# Reshaping a minibinder against a SprT family metalloprotease

The starting design is a helical minibinder of 90 residues, set against an arginine-rich surface of a putative SprT family Zn-dependent metalloprotease from Verrucomicrobiaceae.

Target sequence: MTRRCRDWLLQLSLPHLAVQLEVRWNSRLRSTAGRAWPGRARIELNPRLKEISADEVERTVLHELAHLMAHARAGRRRIEPHGKEWRHACAELGIPHEAATHRLPLPRTRQQRRHHYGCPGCGRIVGRVQPLRREVACAHCCRLYAGGRFDARFRLVEIVR

Starting design: GPEEVLAYLEYGLPDAKRFIKKVLENGDKEKNKKIFIEILEEHLEDWEDMAEDVVFEKDPDEKSEEDDLEMYDYAEAMIENAKKLLKILQ

A model of the two together, with the target as the first chain:
Amino acid sequence: MTRRCRDWLLQLSLPHLAVQLEVRWNSRLRSTAGRAWPGRARIELNPRLKEISADEVERTVLHELAHLMAHARAGRRRIEPHGKEWRHACAELGIPHEAATHRLPLPRTRQQRRHHYGCPGCGRIVGRVQPLRREVACAHCCRLYAGGRFDARFRLVEIVR
Amino acid sequence: GPEEVLAYLEYGLPDAKRFIKKVLENGDKEKNKKIFIEILEEHLEDWEDMAEDVVFEKDPDEKSEEDDLEMYDYAEAMIENAKKLLKILQ
Repeated sequence: MTRRCRDWLLQLSLPHLAVQLEVRWNSRLRSTAGRAWPGRARIELNPRLKEISADEVERTVLHELAHLMAHARAGRRRIEPHGKEWRHACAELGIPHEAATHRLPLPRTRQQRRHHYGCPGCGRIVGRVQPLRREVACAHCCRLYAGGRFDARFRLVEIVR
Repeated sequence: GPEEVLAYLEYGLPDAKRFIKKVLENGDKEKNKKIFIEILEEHLEDWEDMAEDVVFEKDPDEKSEEDDLEMYDYAEAMIENAKKLLKILQ
């Protein structure tokens, strides 16, 4: 998918964006189909789109690519999220009638999180569907007190019943 | 439509407030208010799950560590801002 997007960008005279572009799956997206990160030249896609159709995957990629194109062209200029810059990019990508938003019937699997872990620092509890197989620490405490890196003070401890 | 509030919220809380105010002033205020609340509450659950999914490994892959921190910071910011908007709307 990334190669096809790069070819589009080269044809549309956006070579810097084409070189930097990354398109990837993010299984942590739930009700969101895709997300654009203009400052990182990145598109993230919900893997559940594949369960809908290949056409919906492509449409979502182009929707998010239009955001990257609009921001790349605007630079530091402030633009509306789905304003004329985005709509122009959509037309160039062959989706001139793309709606600003739409709800997809994305399946939202609610698997039971049977394994629970507590932080000794803040008391937060995290649940997992599968047991943690490596040493891990609380994101909250590590972000606050350890610069966003593992710190053994905040190692998560399984709560056994 | 009202779901555009999520795009404005990613720009920042002031942008989302401005958009909400505009929509509520130029249409059916009570109907659109309920739609905003529904949208924000649905995505708040997703952002909370996203933040809960992040843990920091003892021996991480450098790229994975950067991605996890980025996702955590994003989710926590969206949670905070969504809660502030919900308080205003309710």

Binder helix 1 rests on the target loop around Pro81, while helices 3 and 4 offer acidic side chains to target arginines. The loop between these two helices runs along target residues 135 to 139, pairing backbone with backbone. All structures here are modeled, and every effect on binding is a prediction, not a measurement.

Each round mutates the incumbent, the best design so far.

## Round 1: Y8W+E57Q

Problem: What do a larger ring in helix 1 and an uncharged loop residue do?

Solution: Y8W+E57Q leaves predicted binding about the same, and the starting design stays. Binder Trp8 lies against target Glu80 and Pro81 as tyrosine does, but loses the hydrogen bond to Glu80. Binder Gln57 trades a salt bridge with target Arg134 for a hydrogen bond, so both positions keep their partners.

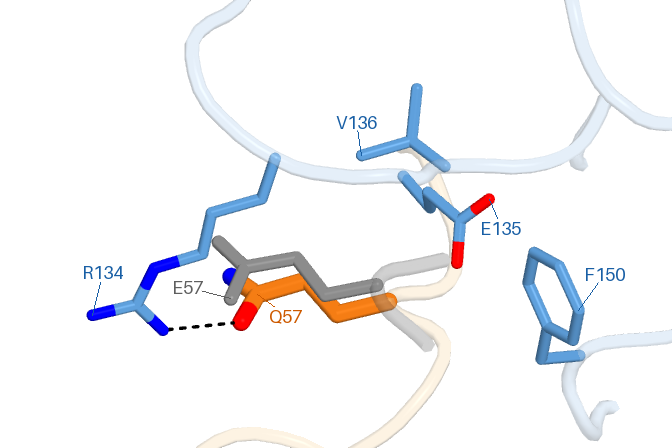
E57Q near target Arg134 and Glu135, with the old side chain gray, the new one orange and target residues blue. Dashes in these pictures mark polar contacts in a single prediction; the text goes by what most predictions agree on, which may be fewer bonds.

## Round 2: F56Y+L69Q

Problem: How do more polar side chains fare in the loop and helix 4?

Solution: F56Y+L69Q scores below the incumbent and is dropped. Binder Tyr56 keeps phenylalanine's contacts and adds target Phe150, while binder position 69 shifts from target Arg143 to Gly148. Taking polar groups out of water may be costly here, but neither mutation is tested alone.

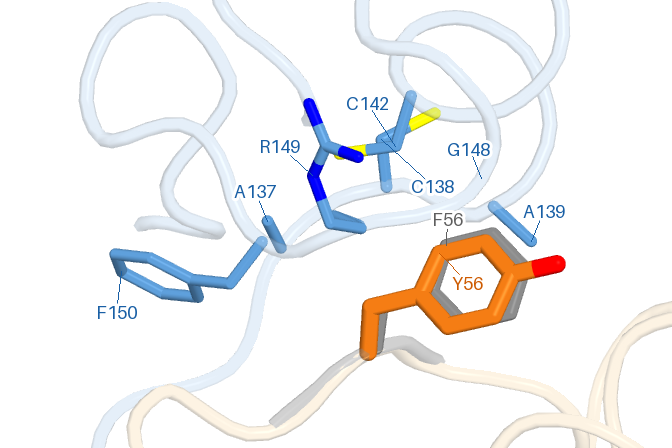
F56Y among target Ala137, Ala139, Cys142 and Phe150.

## Round 3: A7V+E52K

Problem: What follows from added bulk in helix 1 and a charge reversal in helix 3?

Solution: A7V+E52K is predicted to diminish binding and is set aside. Binder Val7 keeps target Pro81 and adds His82. Binder Lys52, however, loses glutamate's salt bridge to target Arg113 and hydrogen bonds to Gly127 and Arg128, the likelier cause of the decline.

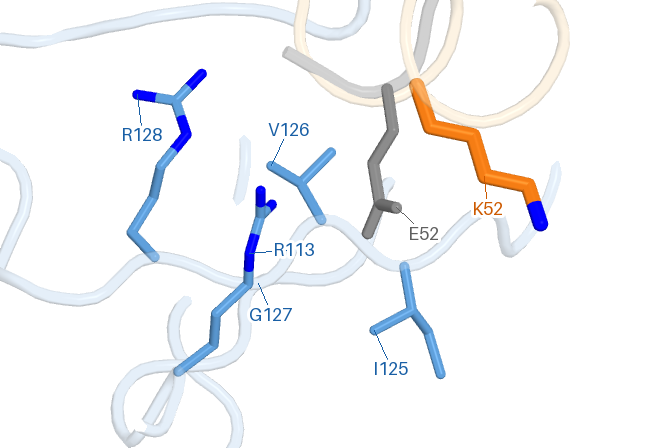
E52K beside target Arg113, Val126, Gly127 and Arg128.

## Round 4: E65A+L69A

Problem: What happens when two side chains in helix 4 shrink to alanine?

Solution: E65A+L69A scores about level with the incumbent, which stays. Binder position 65 only grazes the target either way. Binder Ala69 loses leucine's contact with target Arg143, perhaps offset by new hydrogen bonds from binder Tyr72 to target Arg124 and His140.

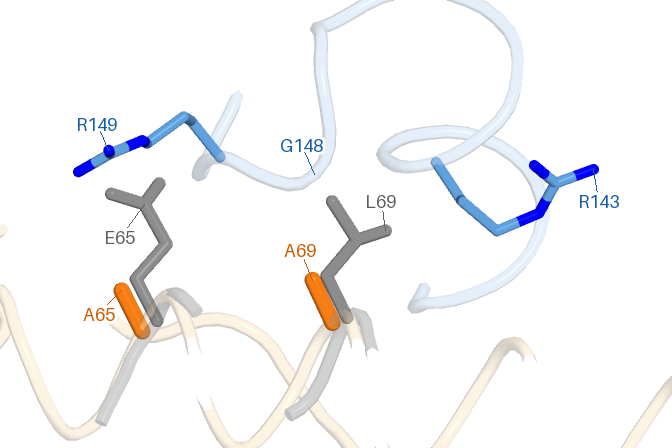
E65A and L69A near target Arg143, Gly148 and Arg149.

## Round 5: F56M+M71E

Problem: How does the target receive a flexible side chain in the loop and another acid in helix 4?

Solution: F56M+M71E is predicted to boost binding and becomes the incumbent. Binder Met56 keeps the backbone bond to target Ala137 and most of the packing, exchanging target Arg149 for Phe150. Binder Glu71 still leans on target Arg28 and adds a hydrogen bond to Asn26 and a salt bridge to Arg35, despite target Glu44 nearby. Either a more adaptable fit or the new polar contacts could explain the gain.

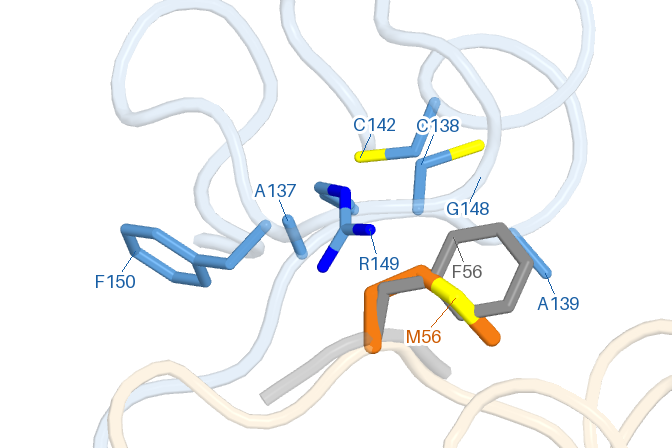
F56M among target Ala137, Ala139, Cys142 and Phe150.

## Round 6: E57W+K63D

Problem: What comes of a tryptophan in the loop and a charge reversal in helix 4?

Solution: Predicted binding hardly moves with E57W+K63D, and the pair is not kept. Binder Trp57 replaces the salt bridge to target Arg134 with packing against Arg134 and Val136, possibly an even trade. Binder position 63 has no lasting contact before or after.

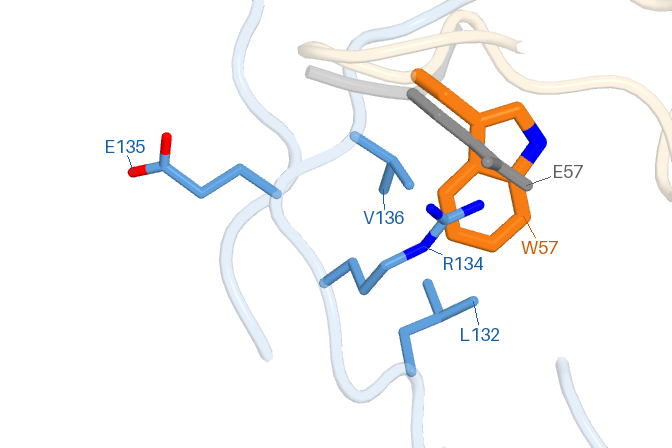
E57W beside target Arg134 and Val136.

## Round 7: L69M+Y72F

Problem: How do two conservative swaps in helix 4 play out?

Solution: L69M+Y72F roughly ties the incumbent, which remains. Binder Met69 keeps target Gly148 and reaches Arg143. Binder Phe72 loses contact with target Arg143 and the hydrogen bonds to Arg124 and His140, but still rests on Ala139 and His140. The tyrosine hydroxyl appears dispensable in this pairing.

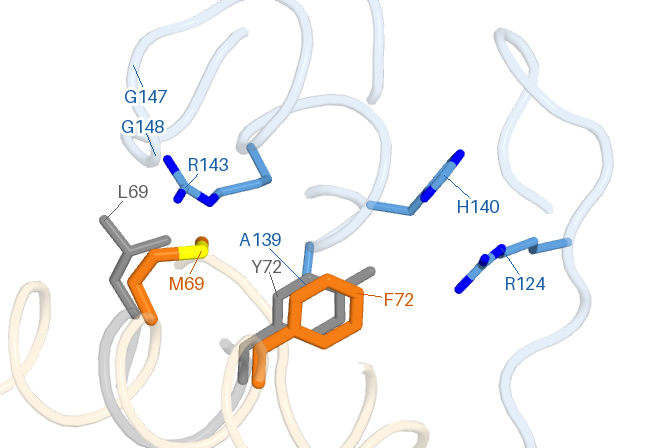
L69M and Y72F near target Arg124, His140, Arg143 and Gly148.

## Round 8: E45L+E57D

Problem: What is the effect of removing an acid from helix 3 and shortening one in the loop?

Solution: E45L+E57D makes little difference to predicted binding and is left behind. Binder Leu45 gives up the salt bridge to target Arg110, which suggests that this bridge contributes little. Binder Asp57 still pairs with target Arg134.

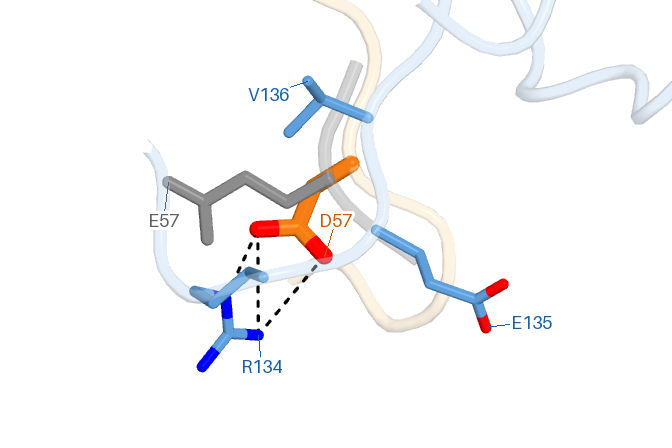
E57D beside target Arg134, Glu135 and Val136.

## Round 9: E52Y+K63E

Problem: How does an aromatic ring in helix 3 combine with an acid in helix 4?

Solution: Predicted binding is weaker with E52Y+K63E, so the incumbent stands. Binder Tyr52 lies against target Arg124, abandoning glutamate's network with Arg113, Gly127 and Arg128. Binder Glu63 approaches the like-charged target Glu22. Since round 6 tolerates an acid at 63 and round 3 loses the same network, position 52 is the stronger suspect.

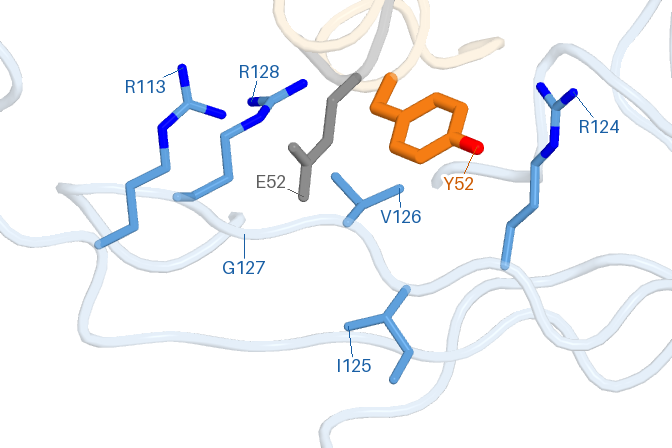
E52Y near target Arg113, Arg124, Gly127 and Arg128.

## Round 10: D53G+M56H

Problem: What do glycine at the end of helix 3 and histidine in the loop bring?

Solution: D53G+M56H scores far below the incumbent and is discarded. Binder Gly53 loses aspartate's salt bridges to target Arg113 and Arg128, bonding to the Ala139 backbone instead. Binder His56 moves from the patch around target Cys142 to Arg134 and Val136, losing the backbone bond to Ala137. The loop seems to slip out of place, and either mutation could be responsible.

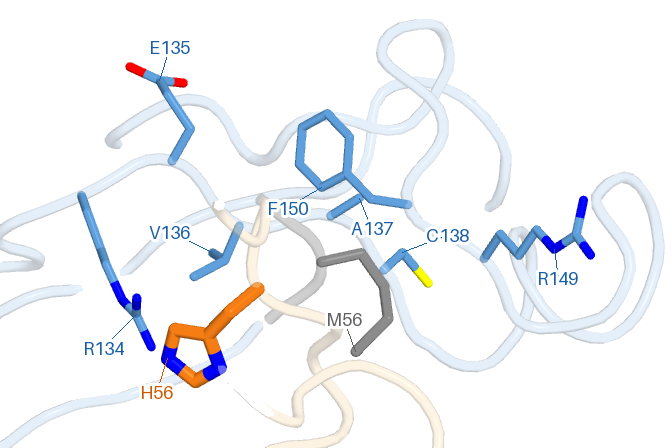
M56H near target Arg134, Val136, Ala137 and Phe150.

## Round 11: E45R+E65Y

Problem: What happens when glutamates in helices 3 and 4 become arginine and tyrosine?

Solution: Predicted binding is stronger with E45R+E65Y, which joins F56M+M71E in the incumbent. Where glutamate only brushes target Arg149, binder Tyr65 nestles against target Gly148 and Arg149, hydrogen bonding to Arg149 and the backbone of Gly147 and Gly148. Binder Arg45 replaces a salt bridge to target Arg110 with a like-charge approach. Tyrosine is thus the more plausible source of the gain, though it is not isolated.

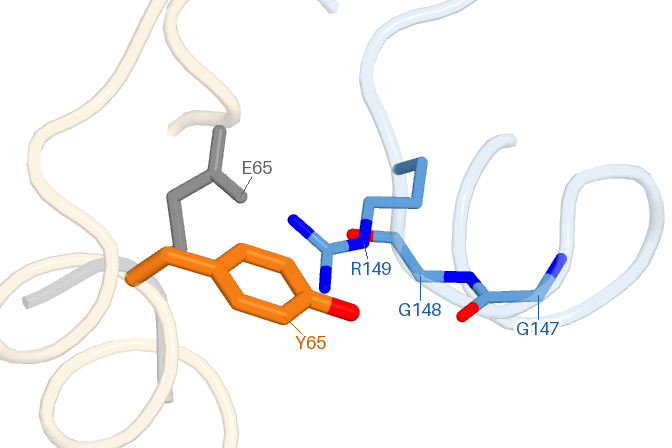
E65Y beside target Gly147, Gly148 and Arg149.

## Round 12: D15E+H43K

Problem: How do a longer acid in helix 2 and a lysine in helix 3 fare?

Solution: D15E+H43K scores on a par with the incumbent and is not adopted. Binder Glu15 preserves the salt bridge to target Arg78. Binder Lys43 hydrogen bonds to target Ser31 and Thr32, which histidine only skims, yet these bonds bring no evident benefit.

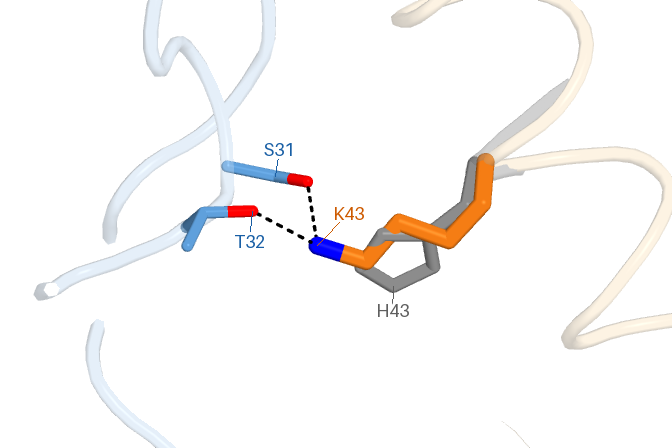
H43K beside target Ser31 and Thr32.

## Round 13: K58P+K63E

Problem: What follows when lysines in the loop and helix 4 become proline and glutamate?

Solution: K58P+K63E is predicted to diminish binding sharply and is rejected. The variant cannot be placed reliably on the target, so its contacts are unknown. In the incumbent, Lys58 holds target Glu135 by a backbone hydrogen bond and a salt bridge. Proline, rigid and lacking both charge and an amide hydrogen, may break that pairing, although binder Glu63 could contribute.

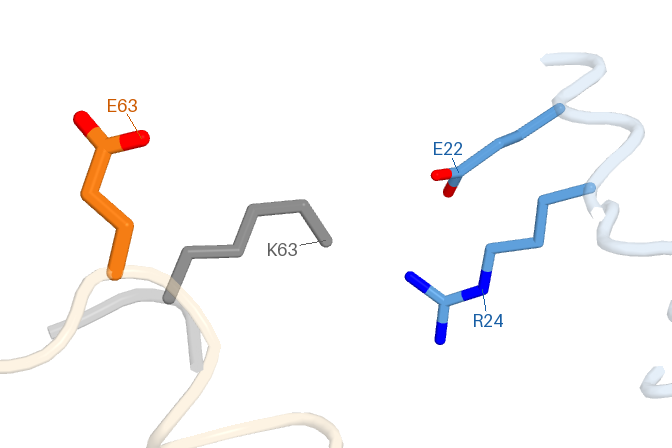
K63E near target Glu22 and Arg24, with the variant overlaid on the incumbent's pose.

## Round 14: Y11Q+D15E

Problem: What does an amide in place of a helix 1 ring do alongside a longer acid in helix 2?

Solution: With Y11Q+D15E, predicted binding is essentially unchanged, and the incumbent stays. Binder Gln11 loses target His71 but keeps Pro81 and bonds to the Ile79 backbone, perhaps in compensation. Binder Glu15 lets go of target Arg78 at no apparent cost.

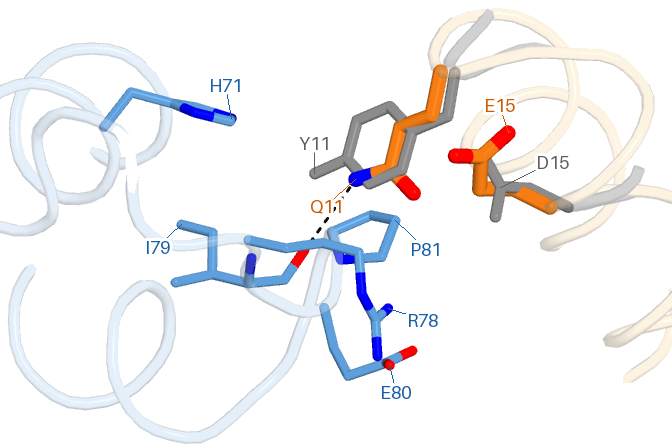
Y11Q and D15E near target His71, Arg78, Ile79 and Pro81.

## Round 15: D15E+N32D

Problem: How does that longer acid combine with a new aspartate in helix 3?

Solution: D15E+N32D scores about even with the incumbent and is not carried forward. Binder Glu15 retains the bridge to target Arg78, and binder position 32 has no persistent target contact in either form.

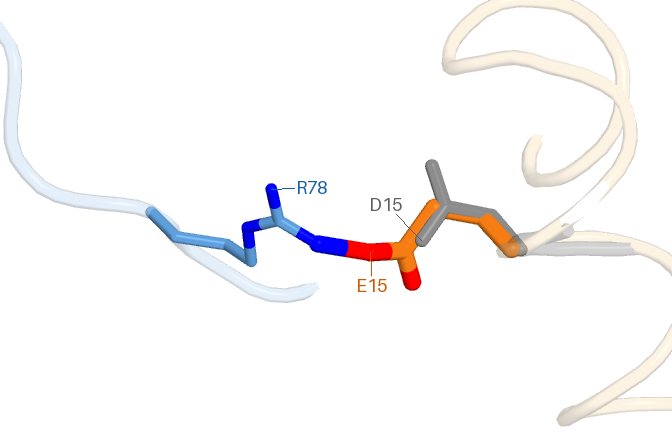
D15E beside target Arg78.

## What this target wants from a binder

The best design is the round 11 incumbent, E45R+F56M+E65Y+M71E. Its predicted binding is stronger than the starting design's, and its interface is modeled with confidence.

Final design: GPEEVLAYLEYGLPDAKRFIKKVLENGDKEKNKKIFIEILEEHLRDWEDMAEDVVMEKDPDEKSYEDDLEEYDYAEAMIENAKKLLKILQ

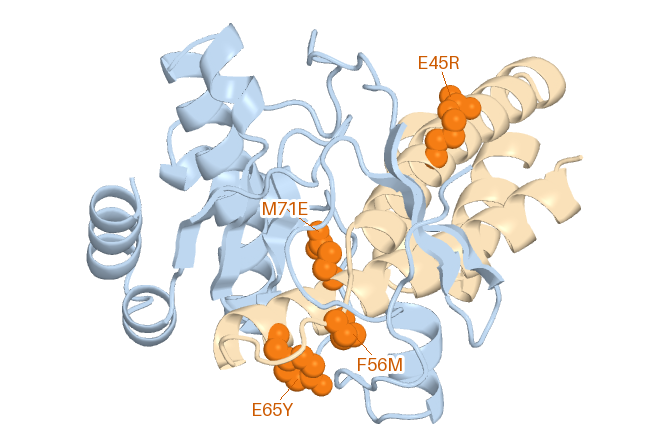
The whole final complex, with the target pale blue, the binder pale orange and side chains that differ from the start as orange spheres.

The predictions favor acids at binder positions 52 and 53, facing target Arg113 and Arg128, followed by a loop whose residues 56 and 58 pair with the backbone of target Ala137 and Glu135. They favor a nonpolar side chain such as methionine at binder position 56 and keeping lysine at 58. In helix 4, they favor Tyr65 against target residues 147 to 149 and Glu71 beside target Asn26 and Arg35. Because mutations come in pairs, these individual roles are inferences.

Binder positions 8, 11, 15, 43, 45 and 57 tolerate the substitutions tried, so not every salt bridge or hydrogen bond needs preserving. The changes to avoid are those that accompany weaker predicted binding and plausibly disturb the central contacts: removing the acid at 52 or 53, placing a polar ring at 56, or putting proline at 58.